# Side-chain changes in a minibinder against MGME1

A phenylalanine on a helix of the target, flanked by a lysine and a glutamate, offers a nonpolar foothold between opposite charges. The target is mitochondrial genome maintenance exonuclease 1 (MGME1, UniProt Q9BQP7), and the binder is a helical protein of 103 residues. All structures here are computed, so every effect on binding is a prediction, not a measurement.

Target sequence: VPQNWFPIFNPERSDKPNASDPSVPLKIPLQRNVIPSVTRVLQQTMTKQQVFLLERWKQRMILELGEDGFKEYTSNVFLQGKRFHEALESILSPQETLKERDENLLKSGYIESVQHILKDVSGVRALESAVQHETLNYIGLLDCVAEYQGKLCVIDWKTSEKPKPFIQSTFDNPLQVVAYMGAMNHDTNYSFQVQCGLIVVAYKDGSPAHPHFMDAELCSQYWTKWLLRLEEYTEKKKNQ

Starting binder: SERIKRLEELAKEILRLVEELRKITDDPYVLYLLDIAELLAEFALDAAKRGDLEEAEELLKWAIEYLEEAVEIVKKLGVSPEIIERLERVLEEAKRTLEELRK

Backbone model:
């Protein structure tokens, strides 16, 4: 049980659609500061076992691809993830003109993979938007807030070239979602709250993406785990 | 013991290099490499303090490998040659120190 408990939901905020909501999704700029991001907290609180599993995977990949091939592979994975998120932001923006800005950005297996999910997404409220939890002192950049099958969700898009090869990466995805959710629900830049989450795992070959829906109760359970990770990070950095 | 102290000093030097590199780039992949190197060096420091010297040495070897890749990428991004040359020298000395300790 974390020593610095804070609620994930804000009872003073509505999660219902509002006719006065802006017609353009929010995009709060991310500002550099000294407080940690969600992803840094999660990466810096990996267990030693998780790090050893990462190293075993790395060595197997180096055996298969060679050292230079592995470096190129991992760099390309990061690039493809970036392009995937840029494409989704473009697709989901209602104000985006059809300037042929990057037709190749929209032509990827990952985009094909999520098409069936996108048909169920509507009411986009935020895209690539910064969140800050001023009380708990962390920041993040959430991917999307929108309705999925009628439920307003923090949606996190993930690329995967291999179906869940490591169990720990699966564990951290829900923590990332609830960390963004908790920050947004108490961030003065937002006038509404979100109680549900959605993790969408897309595949390079275009295979149908896997959605993982998180209702409010599940989000609350993962929120407790996120608070423990944040507490661990804070204690670790005090001793440095 | 003397060996423990040298491993602790090496881990701390690696952490200092991570901080220097973090200040000169915003490249997301480099930052990922630095985060892993930082974690490995912190685990190595803990292992050295417990006297788990083989574990500390292995963790430091991995941390150095991540740092090497980070420096290579930063070099290609066009950072000042003087900064890169200094970073490469410090990293080569760290590698030599680790090799001596593993004997």
């Amino acid at each position: 049980v974390p020593q610095n408990w804070f609620p994930i939901f804000n009872p003073e905020r509505s999660d219902k659609p509002n006719a006065s909501d802006p017609s353009v999704p929010l995009k709060i700029p991310l500002q550099r500061n000294v407080i940690p991001s969600v992803t840094r907290v999660l990466q810096q609180t990996m267990t030693k076992q998780q790090v050893f599993l990462l190293e075993r995977w790395k060595q197997r990949m180096i055996l298969e691809l060679g050292e230079d091939g592995f470096k190129e592979y991992t760099s390309n994975v990061f690039l493809q993830g970036k392009r995937f998120h840029e494409a989704l932001e473009s697709i989901l923006s209602p104000q985006e003109t059809l300037k042929e800005r990057d037709e190749n950005l929209l032509k990827s297996g990952y985009i094909e993979s999520v098409q069936h999910i996108l048909k169920d997404v509507s009411g986009v409220r935020a895209l690539e938007s910064a969140v800050q939890h001023e009380t708990l002192n962390y920041i993040g950049l959430l991917d999307c807030v929108a309705e999925y099958q009628g439920k307003l969700c923090v949606i996190d898009w993930k690329t995967s070239e291999k179906p869940k090869p490591f169990i720990q990466s699966t564990f951290d995805n829900p923590l990332q979602v609830v960390a963004y959710m908790g920050a947004m629900n108490h961030d003065t830049n937002y006038s509404f709250q979100v109680q549900c989450g959605l993790i969408v795992v897309a595949y390079k070959d275009g295979s149908p993406a896997h959605p993982h829906f998180m209702d409010a109760e599940l989000c609350s359970q993962y929120w407790t785990k996120w608070l423990l990770r944040l507490e661990e990070y804070t204690e670790k950095k005090k001793n440095q | 013991s003397e060996r423990i102290k040298r491993l602790e000093e090496l881990a701390k030097e690696i952490l200092r290099l991570v901080e220097e590199l973090r200040k000169i780039t915003d490249d997301p992949y480099v930052l990922y490499l630095l985060d892993i190197a930082e974690l490995l060096a912190e685990f190595a420091l803990d292992a050295a303090k417990r006297g788990d010297l083989e574990e500390a040495e292995e963790l430091l070897k991995w941390a150095i490998e991540y740092l090497e890749e980070a420096v290579e990428i930063v070099k290609k991004l066009g950072v000042s040659p003087e900064i890169i040359e200094r970073l490469e020298r410090v990293l080569e000395e760290a590698k030599r120190t680790l090799e001596e300790l593993r004997k």

That phenylalanine, target F52, meets L59 and W62 on binder helix 3. Binder helix 2 lies against target M46, V51 and F78, and pairs its acidic side chains with target R40, K236 and K237.

## 1. Y32→F and I36→M

By the model, these helix 2 changes leave the design about as likely to bind as the start, which remains the running best. Without its hydroxyl, binder residue 32 keeps target F78 and adds P165 and F166, while M36, like isoleucine, only grazes the target. Salt bridges to target K237 disappear, perhaps offsetting the added nonpolar contact.

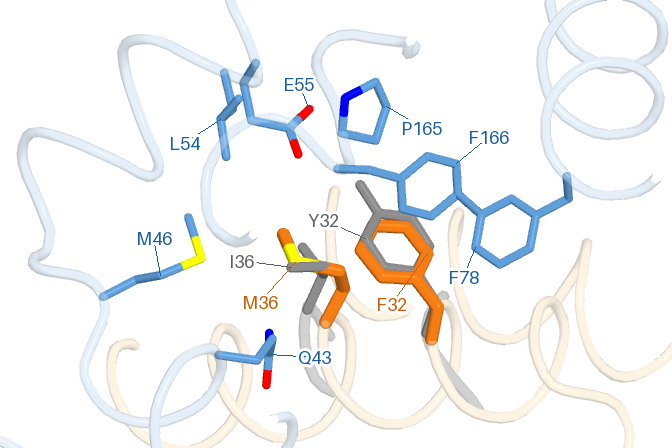
Y32→F and I36→M, with old side chains gray, new ones orange, and target residues including M46, F78, P165 and F166 blue. These views use one predicted model apiece and draw its polar contacts as dashes; a bond that most other predictions lack is treated as absent in the text.

## 2. I36→Y and W62→N

This pair makes predicted binding less likely and is dropped. Binder Y36 reaches target M46, L54 and E55, hydrogen bonding to the last. Binder N62 also bonds to target E55 but gives up the tryptophan's contact with F52, and binder L39 and L40 leave target V51. The new polar bonds may not repay the lost nonpolar cover.

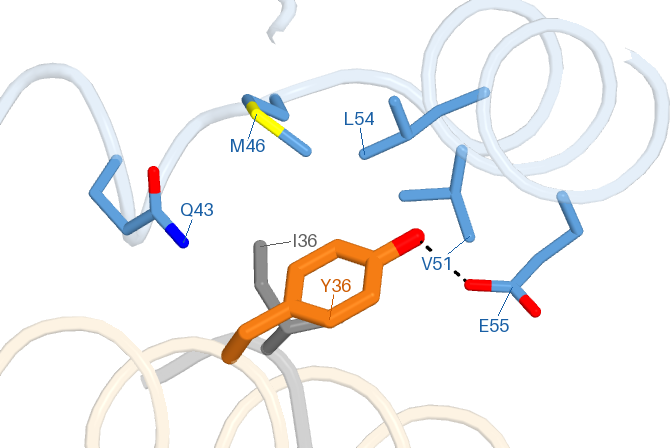
I36→Y among target M46, V51, L54 and E55.

## 3. D35→E and I36→M

The modelled likelihood of binding hardly moves, and neither change is kept. Binder E35 preserves the aspartate's salt bridge to target R40 and backbone hydrogen bond with Q44, while its longer chain adds contact with R40, Q43 and Q44. Binder M36 remains marginal, and L40 loses target V51.

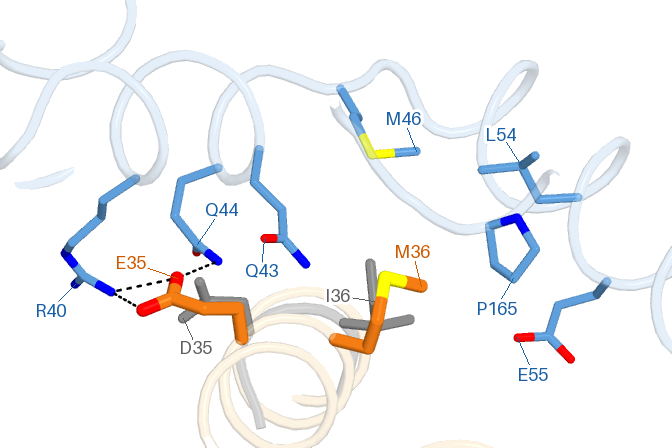
D35→E and I36→M near target R40, Q43, Q44 and E55.

## 4. I36→M and L59→I

This design is more likely to bind, by the model, and becomes the running best. Binder M36 now rests against target L54, which isoleucine only brushed, and binder L39 gains target Q44. On helix 3, I59 meets target F52 as leucine did. Flexible methionine may fill the gap better, but it brings no gain in designs 1 and 3, so neither change earns the credit alone.

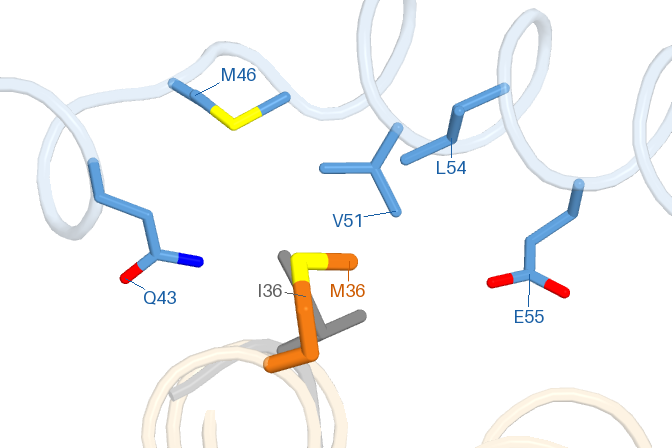
I36→M beside target M46, V51, L54 and E55.

## 5. R22→D, P28→F and D35→Q

The model finds this design far less likely to bind than the running best, and it is discarded. On binder helix 1, D22 turns a like-charge approach to target R40 into a salt bridge. On helix 2, F28 reaches target F166, I167 and Q168, whereas proline only skimmed F78. Neutral Q35 touches target Q44 but forfeits the aspartate's bonds to R40 and Q44.

The binder shifts, and its Y29 leaves target T74, S75 and F78. The local gains plausibly come at the cost of the original alignment.

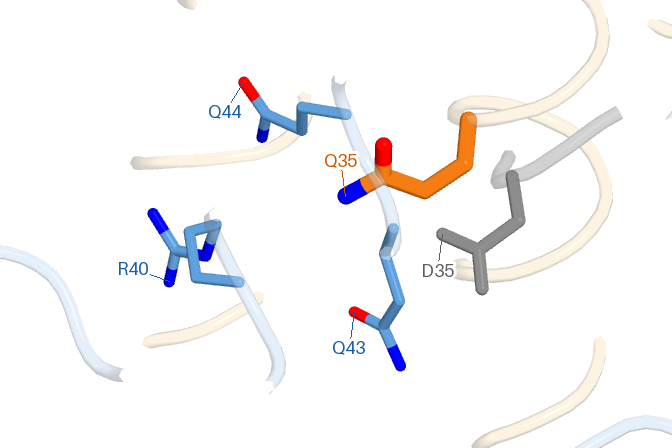
D35→Q with target R40, Q43 and Q44, the old binder overlaid on the new pose.

## 6. A47→E and I59→L

Binding becomes slightly less likely in the model, so design 4 stands. Binder E47 on helix 2 forms a salt bridge with target K48, where alanine had no lasting contact. However, binder L59 scarcely reaches target F52, and binder Y66 no longer leans on target E55. The extra charge pair may be worth less than that close fit.

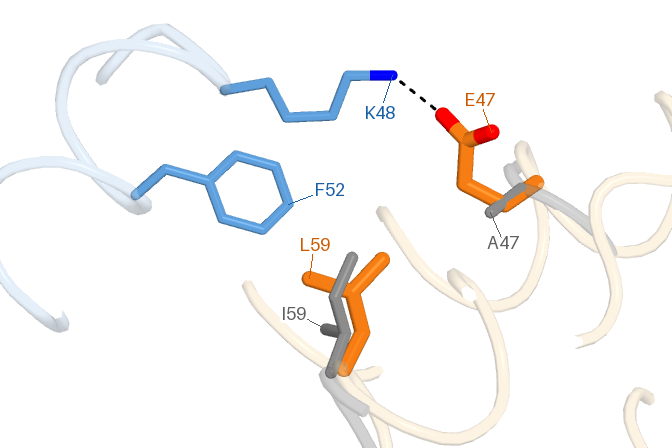
A47→E and I59→L next to target K48 and F52.

## 7. K23→E and I59→L

The prediction is essentially level with the running best, which is retained. Residue 23 on binder helix 1 only grazes target R32 with either charge, which may be why reversing it matters little. Binder L59 holds target F52 as isoleucine does.

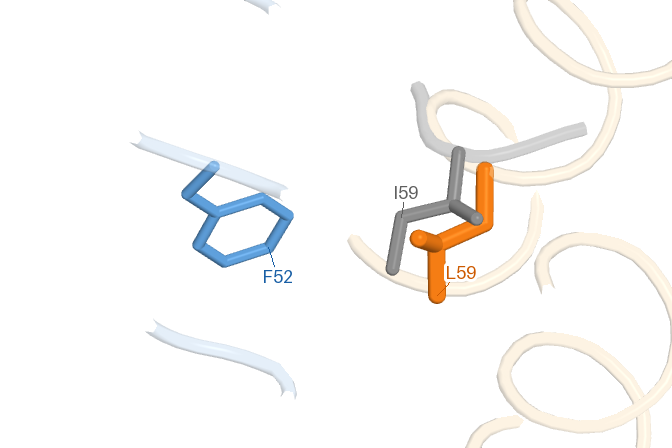
I59→L beside target F52.

## 8. I59→L and K61→E

With these helix 3 changes the design is far less likely to bind, by the model, and is set aside. The binder cannot be placed reliably on the target. Its K61 had no persistent target contact, and leucine at 59 is tolerated in design 7, so the contacts do not explain the loss.

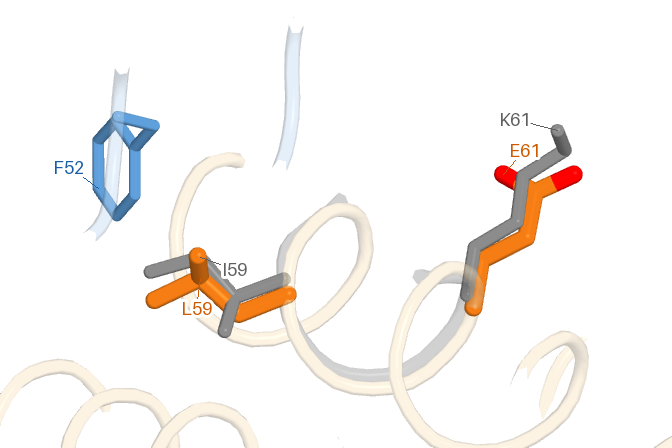
I59→L and K61→E with target F52, the old binder overlaid on the new pose.

## 9. I59→L and W62→Y

The computed chance of binding stays about the same, and design 4 remains the running best. Binder Y62 covers target F52 and E55 as tryptophan did, and L59 keeps its contact with F52. Set beside the asparagine of design 2, this suggests that an aromatic ring is the useful feature at 62.

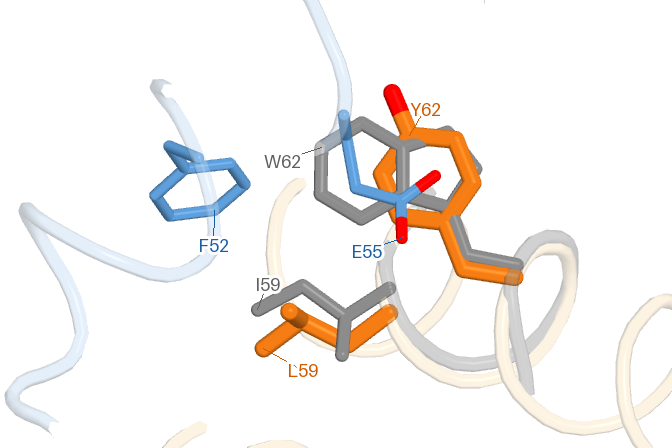
W62→Y and I59→L with target F52 and E55.

## 10. E58→Q, I59→L, E69→W and I73→Q

Together these helix 3 changes make binding more likely in the model, and all are carried into a new running best. Binder E69 touched only target K71, whereas W69 spreads across F70, K71 and T74. A broad ring suits both a phenylalanine and the nonpolar stem of a lysine.

Binder Y29 moves its hydrogen bond from target T74 to the backbone of K71. Binder L59 stays on target F52, while Q58 and Q73, like their predecessors, make no sustained contact. The tryptophan is the likeliest contributor, though it is not tested alone.

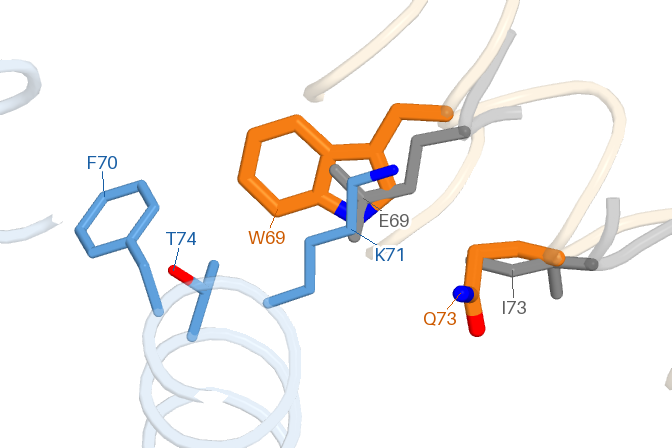
E69→W and I73→Q near target F70, K71 and T74.

## 11. L39→M and Q73→E

This design is predicted to be slightly less likely to bind than design 10 and is not kept. On binder helix 2, M39 adds target Q44 and M46 to the leucine's contact with V51, but binder F43 loses target T47. Binder residue 73 stays clear of the target. The longer methionine may disturb its neighbor's fit.

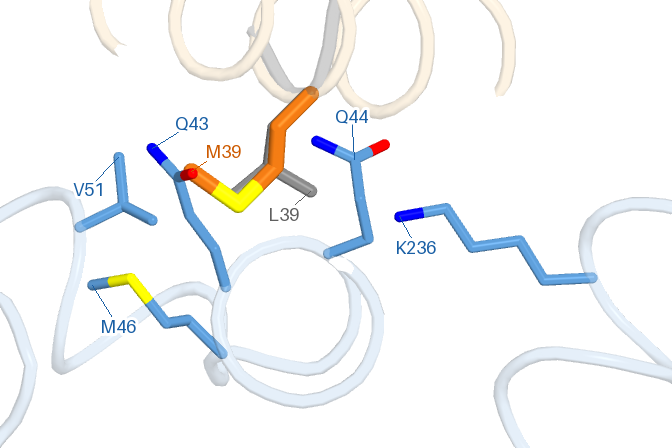
L39→M among target Q44, M46 and V51.

## 12. F43→W and Q73→E

By the model, binding is about as likely as before, and the running best holds. On binder helix 2, W43 lies on the same target residues as phenylalanine, T47, K48 and V51, so the larger ring seems to find little extra surface. Binder E73 merely brushes target S75.

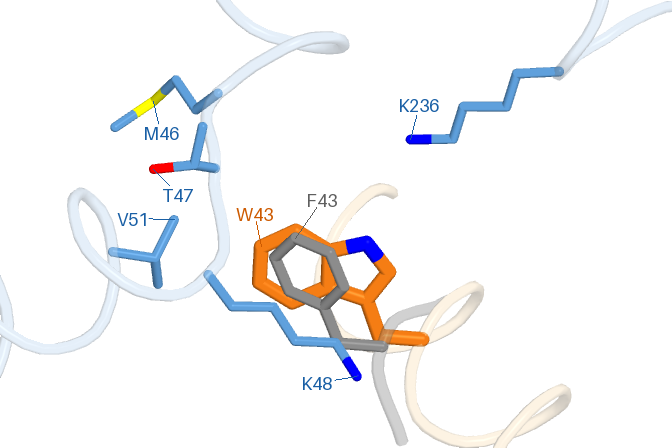
F43→W beside target T47, K48 and V51.

## 13. Y32→Q, I83→E, V90→E and T97→K

The result is slightly more likely to bind, by the model, and becomes the running best. Binder Q32 keeps target F166 but releases F78, both of which tyrosine touched. Binder Y29 and L33 also close on F166, perhaps using the vacated room, while M36 loses target L54. The other changes put charges on binder helix 4, with no lasting target contact before or after, and their share in the gain is unresolved.

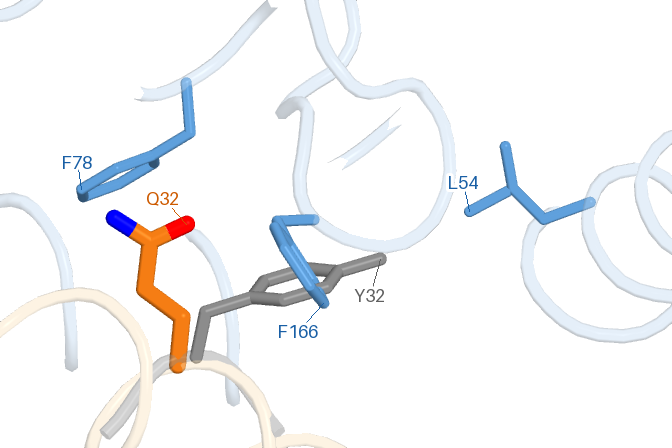
Y32→Q with target L54, F78 and F166.

## 14. L59→V and Q73→E

The predicted likelihood of binding is little changed, so design 13 is retained. Binder V59 still reaches target F52 despite being shorter than leucine, suggesting some latitude in size. Binder residue 73 remains off the interface.

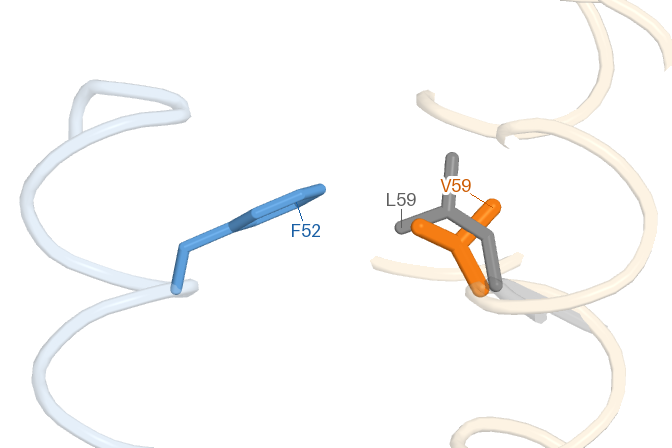
L59→V beside target F52.

## 15. A44→V and Q73→E

The model rates this design about as likely to bind as the running best, and neither change is adopted. Binder residue 44 on helix 2 and residue 73 on helix 3 lack a steady partner in either form, consistent with the flat result.

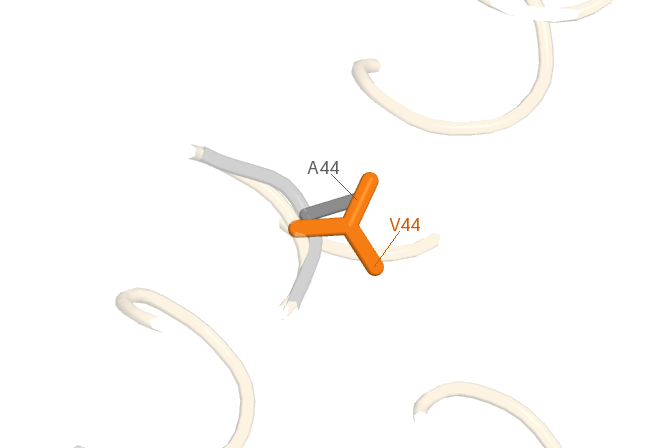
A44→V, with no target residue near enough to draw.

## The final design and what the target favors

Design 13 is the best overall. By the model it is far more likely to bind than the start, with a confidently predicted interface. It carries Y32→Q, I36→M, E58→Q, E69→W, I73→Q, I83→E, V90→E and T97→K.

Final binder: SERIKRLEELAKEILRLVEELRKITDDPYVLQLLDMAELLAEFALDAAKRGDLEEAEQLLKWAIEYLEWAVEQVKKLGVSPEEIERLERELEEAKRKLEELRK

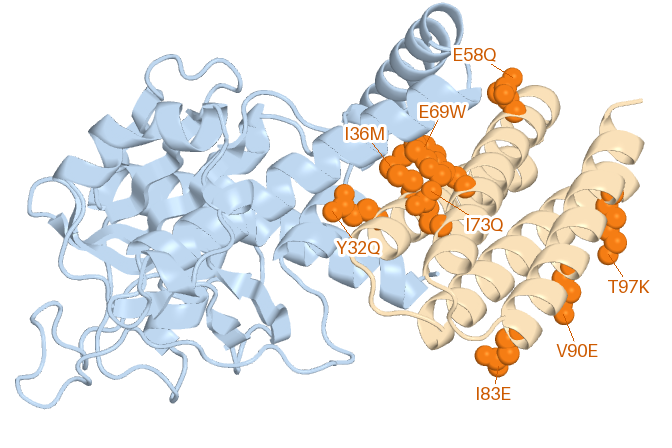
The final complex, with the target pale blue, the binder pale orange, and side chains that differ from the start as orange spheres.

The predictions favor broad nonpolar cover of the target's phenylalanines. Target F52 takes an aromatic ring at binder 62, tryptophan or tyrosine, and an aliphatic residue at 59, where leucine, isoleucine and valine all serve. Target F70, K71 and T74 appear to suit tryptophan at binder 69. Binder Y29 covers target F78 and joins Q32, L33 and W69 around target F166. Leucine at binder 39 and phenylalanine at 43 suffice for the target's stretch from Q44 to V51.

Around these patches, the favored designs keep acidic side chains: binder D26 for target R32, D35 and E38 for R40, E42 for K236 and K237, and binder E55 for target K48. The final design also pairs binder E72 with target K71.

The predictions disfavor the combinations that remove the ring at binder 62, neutralize D35 while altering 22 and 28, or reverse the charge of K61, though none of these changes is tested alone. An added salt bridge or larger side chain is best avoided when it displaces contacts already in place.